Researcher: The target is the probable enoyl-CoA hydratase EchA17: MTAAAPAAVIERRGAIALITLNRPDVLNAVNSELSMAVGTALQEFNNDPDLRVAVITGAGRAFCAGADLRALAAGERIHAEGHDEWGFAGLVKHFVDKPVIAAVNGFALGGGTEILLACDLAVIAEDTKLGLPEVKRGLAAAAGGLLRLPRQIPLKLALEVALTGEPIDAATAARWGLVNRVAPADQVVEVALELARKIAANAPLAVHASKRVVHRASNFGSDWSDELWEMNADELRTVFRSEDAKEGPRAFAEKRAPRWQGR

The starting binder is a nanobody, numbered sequentially along its chain: QVQLQESGGGLVQAGGSLRLSCAASGRNFTIVLNGWYRQAPGKERELVATIRSGGGTSYADSVRGRFTIARDNAKNTVYLQMNSLNPEDTAVYYCNAIVLDHRLGIVEQYWGQGTQVTVSS

Here is the predicted structure of the unmutated complex.
Amino acid sequence: MTAAAPAAVIERRGAIALITLNRPDVLNAVNSELSMAVGTALQEFNNDPDLRVAVITGAGRAFCAGADLRALAAGERIHAEGHDEWGFAGLVKHFVDKPVIAAVNGFALGGGTEILLACDLAVIAEDTKLGLPEVKRGLAAAAGGLLRLPRQIPLKLALEVALTGEPIDAATAARWGLVNRVAPADQVVEVALELARKIAANAPLAVHASKRVVHRASNFGSDWSDELWEMNADELRTVFRSEDAKEGPRAFAEKRAPRWQGR
Amino acid sequence: QVQLQESGGGLVQAGGSLRLSCAASGRNFTIVLNGWYRQAPGKERELVATIRSGGGTSYADSVRGRFTIARDNAKNTVYLQMNSLNPEDTAVYYCNAIVLDHRLGIVEQYWGQGTQVTVSS
């Protein structure tokens, strides 16, 4: 007898981790097993020195249908056992230094949109919709949608999405700057892998620090504050003192490709 | 609430053709994806063909070039044209739809009751 398939799987594509949500028969709805599998995969990815970038996608015909509503109705927990700090899907509160790209291959409303919002970049299928419809069910988007959406699109647009519960299409999401690419569904993962390869070709310490600075800048009210500029300097100090910071200019001067060591 | 109704199955001789239909009925919904699945006796249900709302199609290797999936958006009906049938195509064929419910903003998967296709040698 073969063991049941894991609720999420991680595969290597060179320096890229491809993490696949793997409950396709229920449209990758999030239960506790999926949350555990994703959170564990992110941990493995972040701790593996040979992996540079993760791509997250869904198996089958959907990306993620959101919280497993049948599990919730049955009183079951949907967070990873013992890992409430990871949040929904083992992901939305699980910060990693390495870049994470959402490859949204299909349906992604509700919790599926919240997974996208927690990723650093997003590629979406051209016929997919995004949205936070929880208000239509007497609920609210509790996995970061209300926190992240107004940071990623203008306030009145974020409020319209959150308060009406009406979805937006892929073209609208791209126009608002919510996603980086729109592609035919059967090309979404490859487009995401192409973006990942571009990032993976860069110096890892510089990529990690750039991600942290970009995210942390919003903790400050003014982009002229001394505290923000001190944070910027502190985060980048290790980068500028690294061996890779010497290698980059040297390789340029020698007209060769740089060889990054991550140190 | 959405209901799927298949039709068009039956008995056909090898080399023949059949056209399956699946009509979706209900209110306040949009079909995101249609699929046809089949289940032969003693085997697991397998995906045969899909069509996305944007028109993109996908086929199992065993039917590529012989089967064509198509959709009439005005009638909310999906079709499976099955040509060059052989006895190995004998199965119960199920219509599947991934449906967005506009009232609740949720997606759900719906299945038809199945229609028998029998290909005699």

Where do they meet?

Modeller: The nanobody gathers Leu33, Tyr37, Asn96, Ile98 and Gln109 around target Arg61. Its CDR3 loop covers a hydrophobic patch of target Leu27, Ala65, Phe107 and Leu109, and reaches the target's helical Lys136 and Arg137. From CDR2, Arg52 pairs with target Asp127. Every structure and binding effect here comes from computation rather than measurement.

Researcher: What does Leu100→Ile + Ile106→Leu in CDR3 do?

Modeller: It is predicted to destabilize the complex. Leu100 originally rests against target Leu109, and Ile106 against target Arg137. The variant has no reliable pose, so its contacts are unknown. Both replacements preserve hydrophobicity and size, suggesting that branching matters at one or both positions.

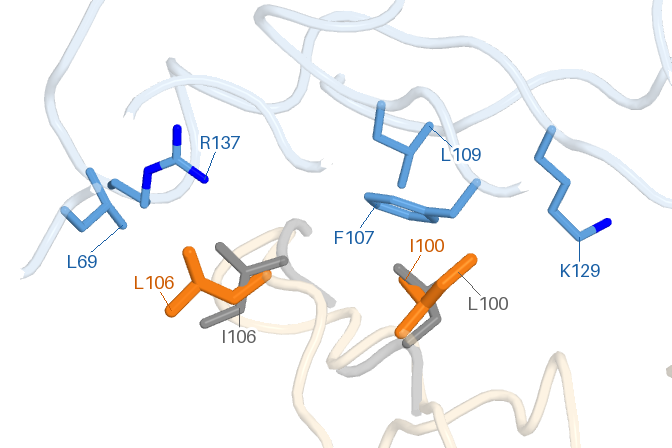
Leu100→Ile + Ile106→Leu is shown with old side chains in gray, new ones in orange, and target residues, including Phe107, Leu109 and Arg137, in blue. Dashes in these pictures mark polar contacts in a single prediction; the text counts only contacts that most of the models share.

Researcher: And Asn34→Asp in CDR1?

Modeller: Predicted binding is weaker than for the starting design. Asn34 has no consistent target contact, and the variant cannot be placed with confidence, so contacts do not explain the cost of this replacement.

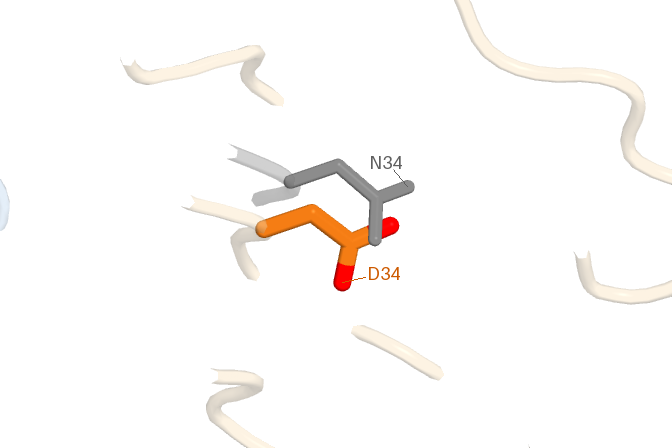
Asn34→Asp is shown with no target residue near enough to draw.

Researcher: How does His102→Leu in CDR3 fare?

Modeller: It weakens predicted binding. His102 hydrogen-bonds to target Lys136 through its own backbone, which leucine could in principle also do. With the new pose uncertain, the cause is unclear.

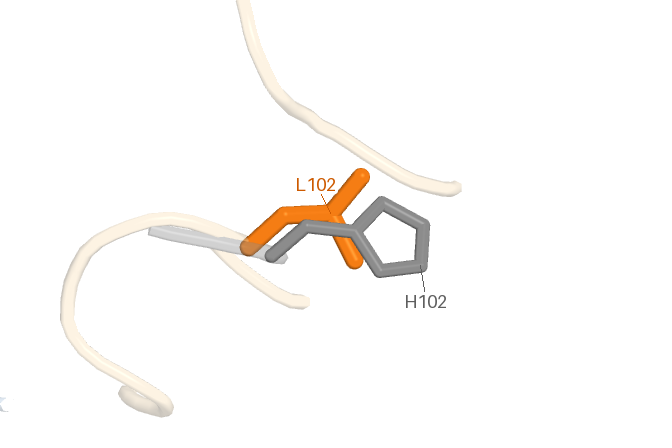
His102→Leu is shown without target residues, none being within drawing range.

Researcher: What about Thr50→Lys in CDR2?

Modeller: That is predicted to destabilize the complex. Thr50 makes no persistent contact in the starting design, and no dependable pose emerges with lysine. A long, positive side chain may be unwelcome near target Arg61.

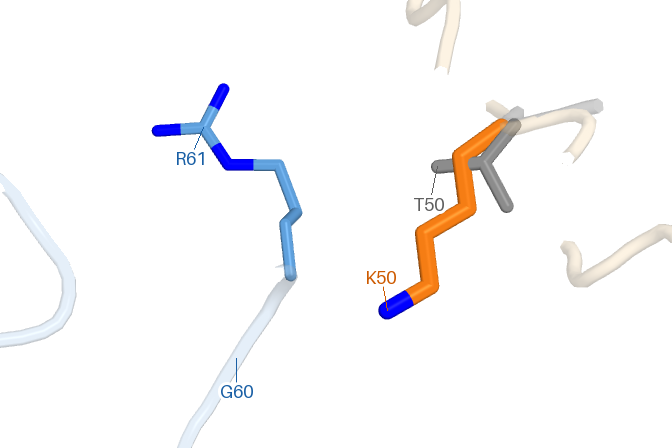
Thr50→Lys appears beside target Gly60 and Arg61.

Researcher: What happens with Arg52→Ile + Gly105→Tyr, in CDR2 and CDR3?

Modeller: Predicted binding is weaker. Arg52 forms a salt bridge with target Asp127, hydrogen-bonds to the backbone of target Asn105 and lies against target Ala185. Gly105 just grazes target Pro133, Lys136 and Arg137. Isoleucine cannot supply arginine's polar bonds, and tyrosine may crowd the loop, but the pose is unresolved and either could be responsible.

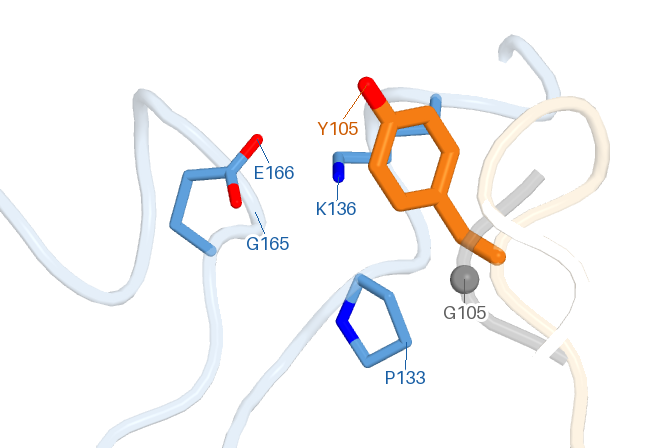
Gly105→Tyr is overlaid on the earlier design's pose, with target Pro133, Lys136, Gly165 and Glu166.

Researcher: And Glu108→Pro in CDR3?

Modeller: The complex is predicted to be less stable, so the starting design remains the current lead. Glu108 only brushes target Leu27, and the variant's placement is uncertain. Proline restricts the backbone and removes its amide hydrogen, which might distort CDR3.

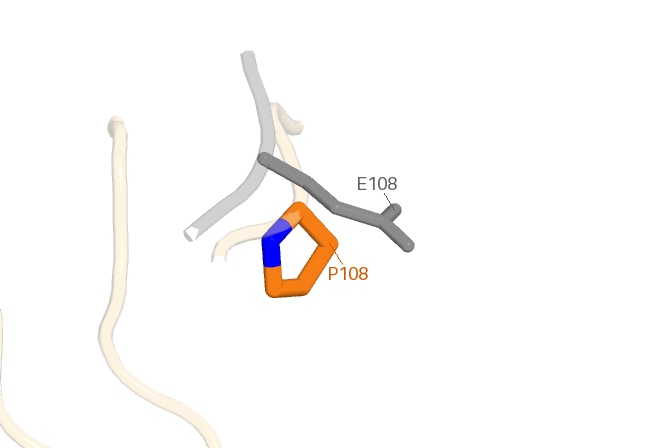
Glu108→Pro is shown with no target residue close enough to include.

Researcher: What does Leu33→Trp + Glu108→Asp, in CDR1 and CDR3, give?

Modeller: Predicted binding is much stronger, and this variant becomes the current lead. Trp33 lies against target Arg61, as leucine did, while the shorter Asp108 forms a new salt bridge with target Arg70. Elsewhere, the backbones of binder Gly54 and Leu104 gain hydrogen bonds to target Asp127 and Arg137 respectively, though framework Tyr37 loses its bond to target Arg61. The new polar contacts may explain the gain, but neither replacement can be credited alone.

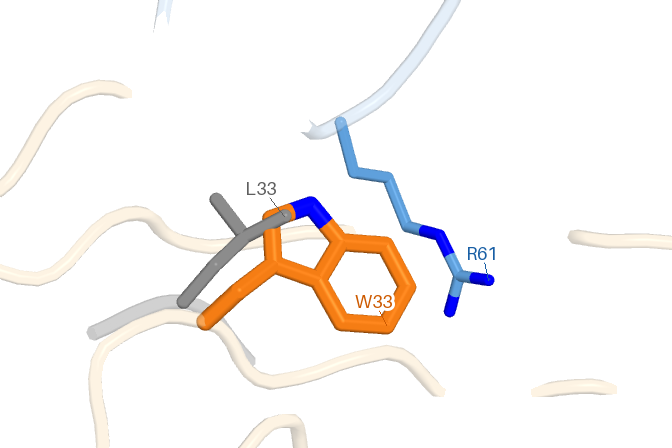
Leu33→Trp appears with target Arg61.

Researcher: On that lead, what does Gly105→Lys in CDR3 do?

Modeller: It is predicted to destabilize the complex greatly. Gly105 sits lightly against target Pro133, Lys136 and Arg137, so lysine would bring bulk and positive charge to an already positive surface. That is an inference, since the variant has no trustworthy pose.

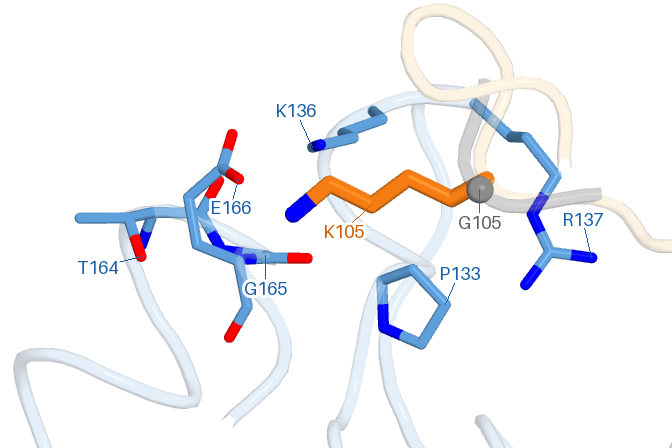
Gly105→Lys is overlaid on the earlier design's pose, with target residues including Pro133, Lys136, Arg137 and Glu166.

Researcher: How about Gly54→Ser in CDR2?

Modeller: Predicted binding is essentially unchanged, and the current lead keeps glycine. Gly54 already bonds to target Asp127 through its backbone. Serine also hydrogen-bonds to that residue and adds some packing against it, apparently an even trade.

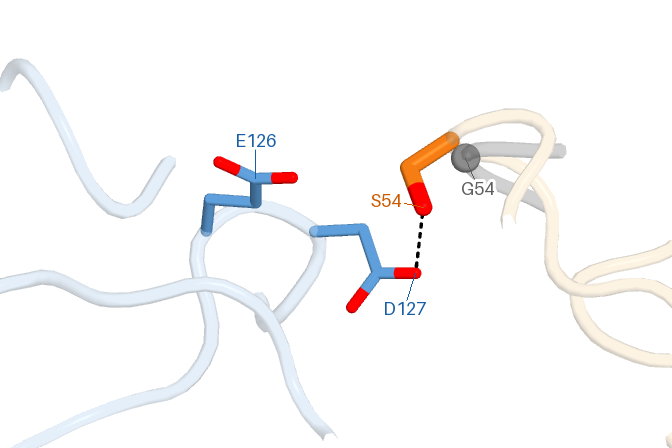
Gly54→Ser appears beside target Glu126 and Asp127.

Researcher: And Arg52→Asp + Ile98→Pro, in CDR2 and CDR3?

Modeller: Predicted binding is far weaker, and the binder has no well-defined placement. Aspartate would put a negative charge where Arg52 pairs with target Asp127. Proline could disturb both the loop's shape and Ile98's packing against target Leu27 and Arg61. Their effects cannot be separated.

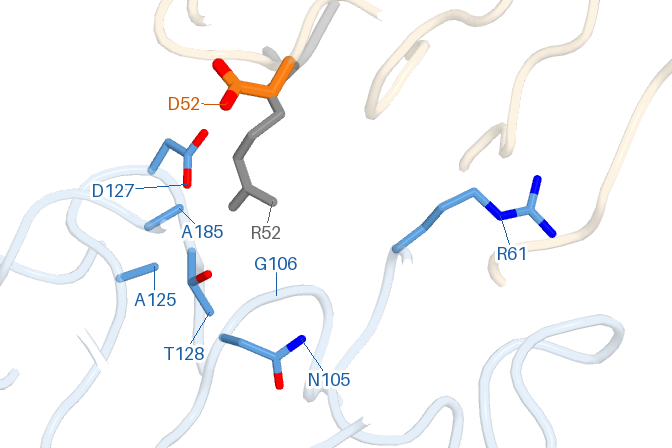
Arg52→Asp is overlaid on the earlier design's pose, with target residues including Arg61, Asn105, Asp127 and Ala185.

Researcher: What comes of Leu100→Val + Leu104→Thr in CDR3?

Modeller: The pair is predicted to stabilize the complex, and both replacements join the current lead. Val100 rests against target Phe107, whereas leucine met target Leu109. Thr104 keeps the packing against target Arg137, though Leu104's backbone bond to it is not seen here. Binder Arg52 also gains packing against target Asp127. Compact, beta-branched side chains may fit this stretch better, but their individual contributions are unknown.

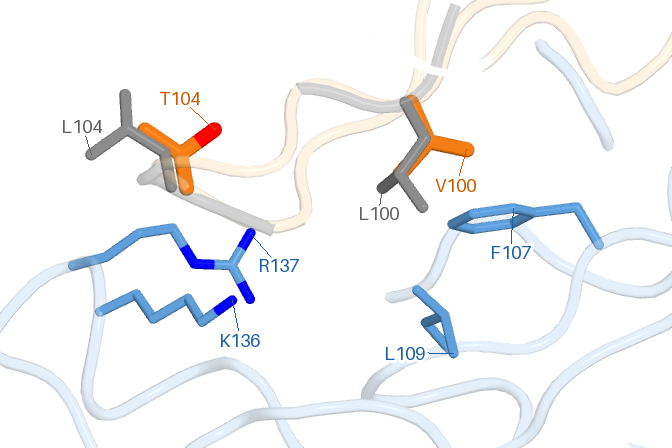
Leu100→Val + Leu104→Thr appears with target Phe107, Leu109, Lys136 and Arg137.

Researcher: How does Gly54→Tyr + Val107→Ile, in CDR2 and CDR3, compare?

Modeller: Predicted binding is much weaker than for the current lead. Gly54 offers its backbone to target Asp127, and Val107 nestles among target Leu27, Ala65 and Phe107. Tyrosine may be too bulky where glycine and serine fit, or isoleucine's extra carbon may overfill the hydrophobic patch. The variant cannot be positioned reliably, so both explanations stay open.

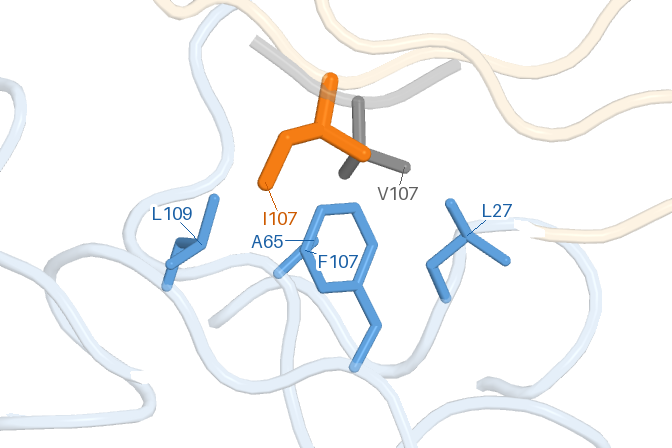
Val107→Ile appears with target Leu27, Ala65, Phe107 and Leu109.

Researcher: What about Trp33→Ala in CDR1?

Modeller: Predicted binding is stronger, so the current lead takes alanine. Position 33 gives up its steady contact with target Arg61, but binder Tyr37 regains its hydrogen bond to that arginine and binder Thr50 now rests against it. Binder Gln109 also gains packing with target Leu27. Removing the large ring may let Arg61 settle among these other partners. Tryptophan thus arrives in a favorable pair without being the best choice for this lead.

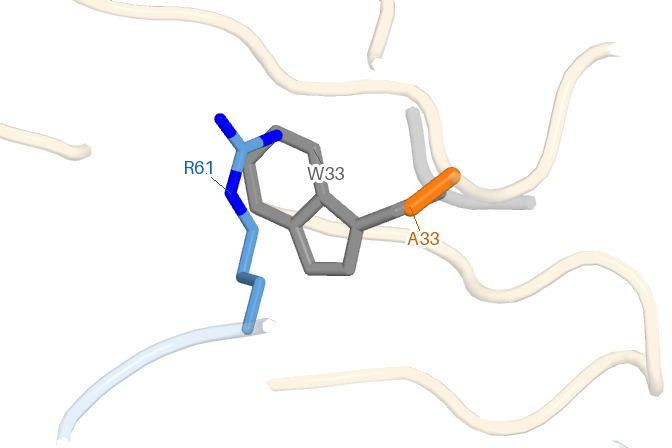
Trp33→Ala is shown next to target Arg61.

Researcher: And Gly105→Lys on this newer lead?

Modeller: Again it is predicted to destabilize the complex severely, so glycine stays. Gly105 now skims target Phe107 as well as Pro133, Lys136 and Arg137, and lysine leaves the pose undetermined. Since the variant containing tyrosine here also loses ground, limited room or a need for glycine's flexibility may matter alongside charge.

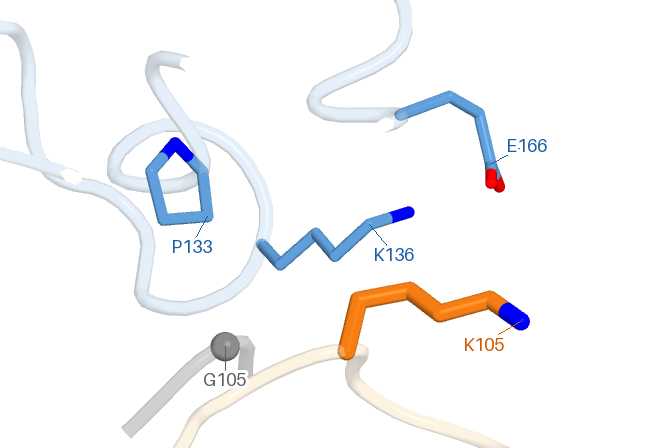
Gly105→Lys appears with target Pro133, Lys136 and Glu166.

Researcher: Which design is best overall?

Modeller: The one carrying Leu33→Ala + Leu100→Val + Leu104→Thr + Glu108→Asp. Its predicted binding is far stronger than the starting design's, and its interface is modelled with confidence. Its sequence is: QVQLQESGGGLVQAGGSLRLSCAASGRNFTIVANGWYRQAPGKERELVATIRSGGGTSYADSVRGRFTIARDNAKNTVYLQMNSLNPEDTAVYYCNAIVVDHRTGIVDQYWGQGTQVTVSS

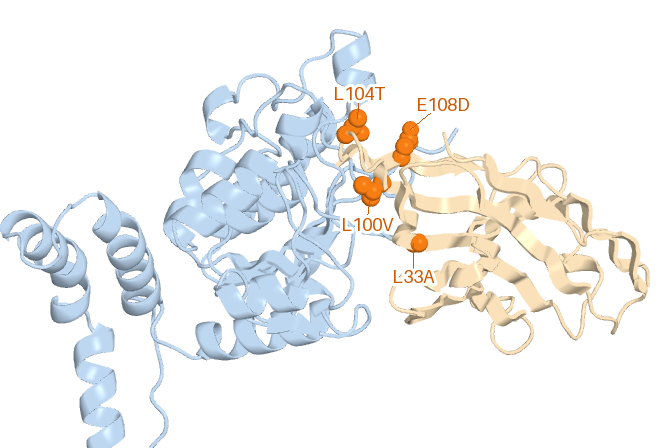
The whole final complex shows the target in pale blue and the binder in pale orange, with side chains that differ from the start as orange spheres.

Researcher: What does this target want from a binder?

Modeller: The predictions favor surrounding target Arg61 with hydrogen bonds from binder Tyr37, Asn96 and Gln109 and packing from Thr50 and Ile98, with a small residue at position 33. They favor compact hydrophobic side chains, binder Val100 and Val107, against target Phe107, while binder Thr104 and Ile106 lie along target Arg137. Two charge pairs complete the modelled interface: binder Arg52 with target Asp127, and binder Asp108 with target Arg70.

On the binder, they favor glycine at 105 and glycine or serine at 54, and disfavor lysine at 50 or 105, aspartate at 34, leucine at 102 and proline at 108. Removing Arg52, putting proline at 98, enlarging Val107 or swapping leucine and isoleucine at 100 and 106 also looks risky, though that evidence comes only from paired replacements.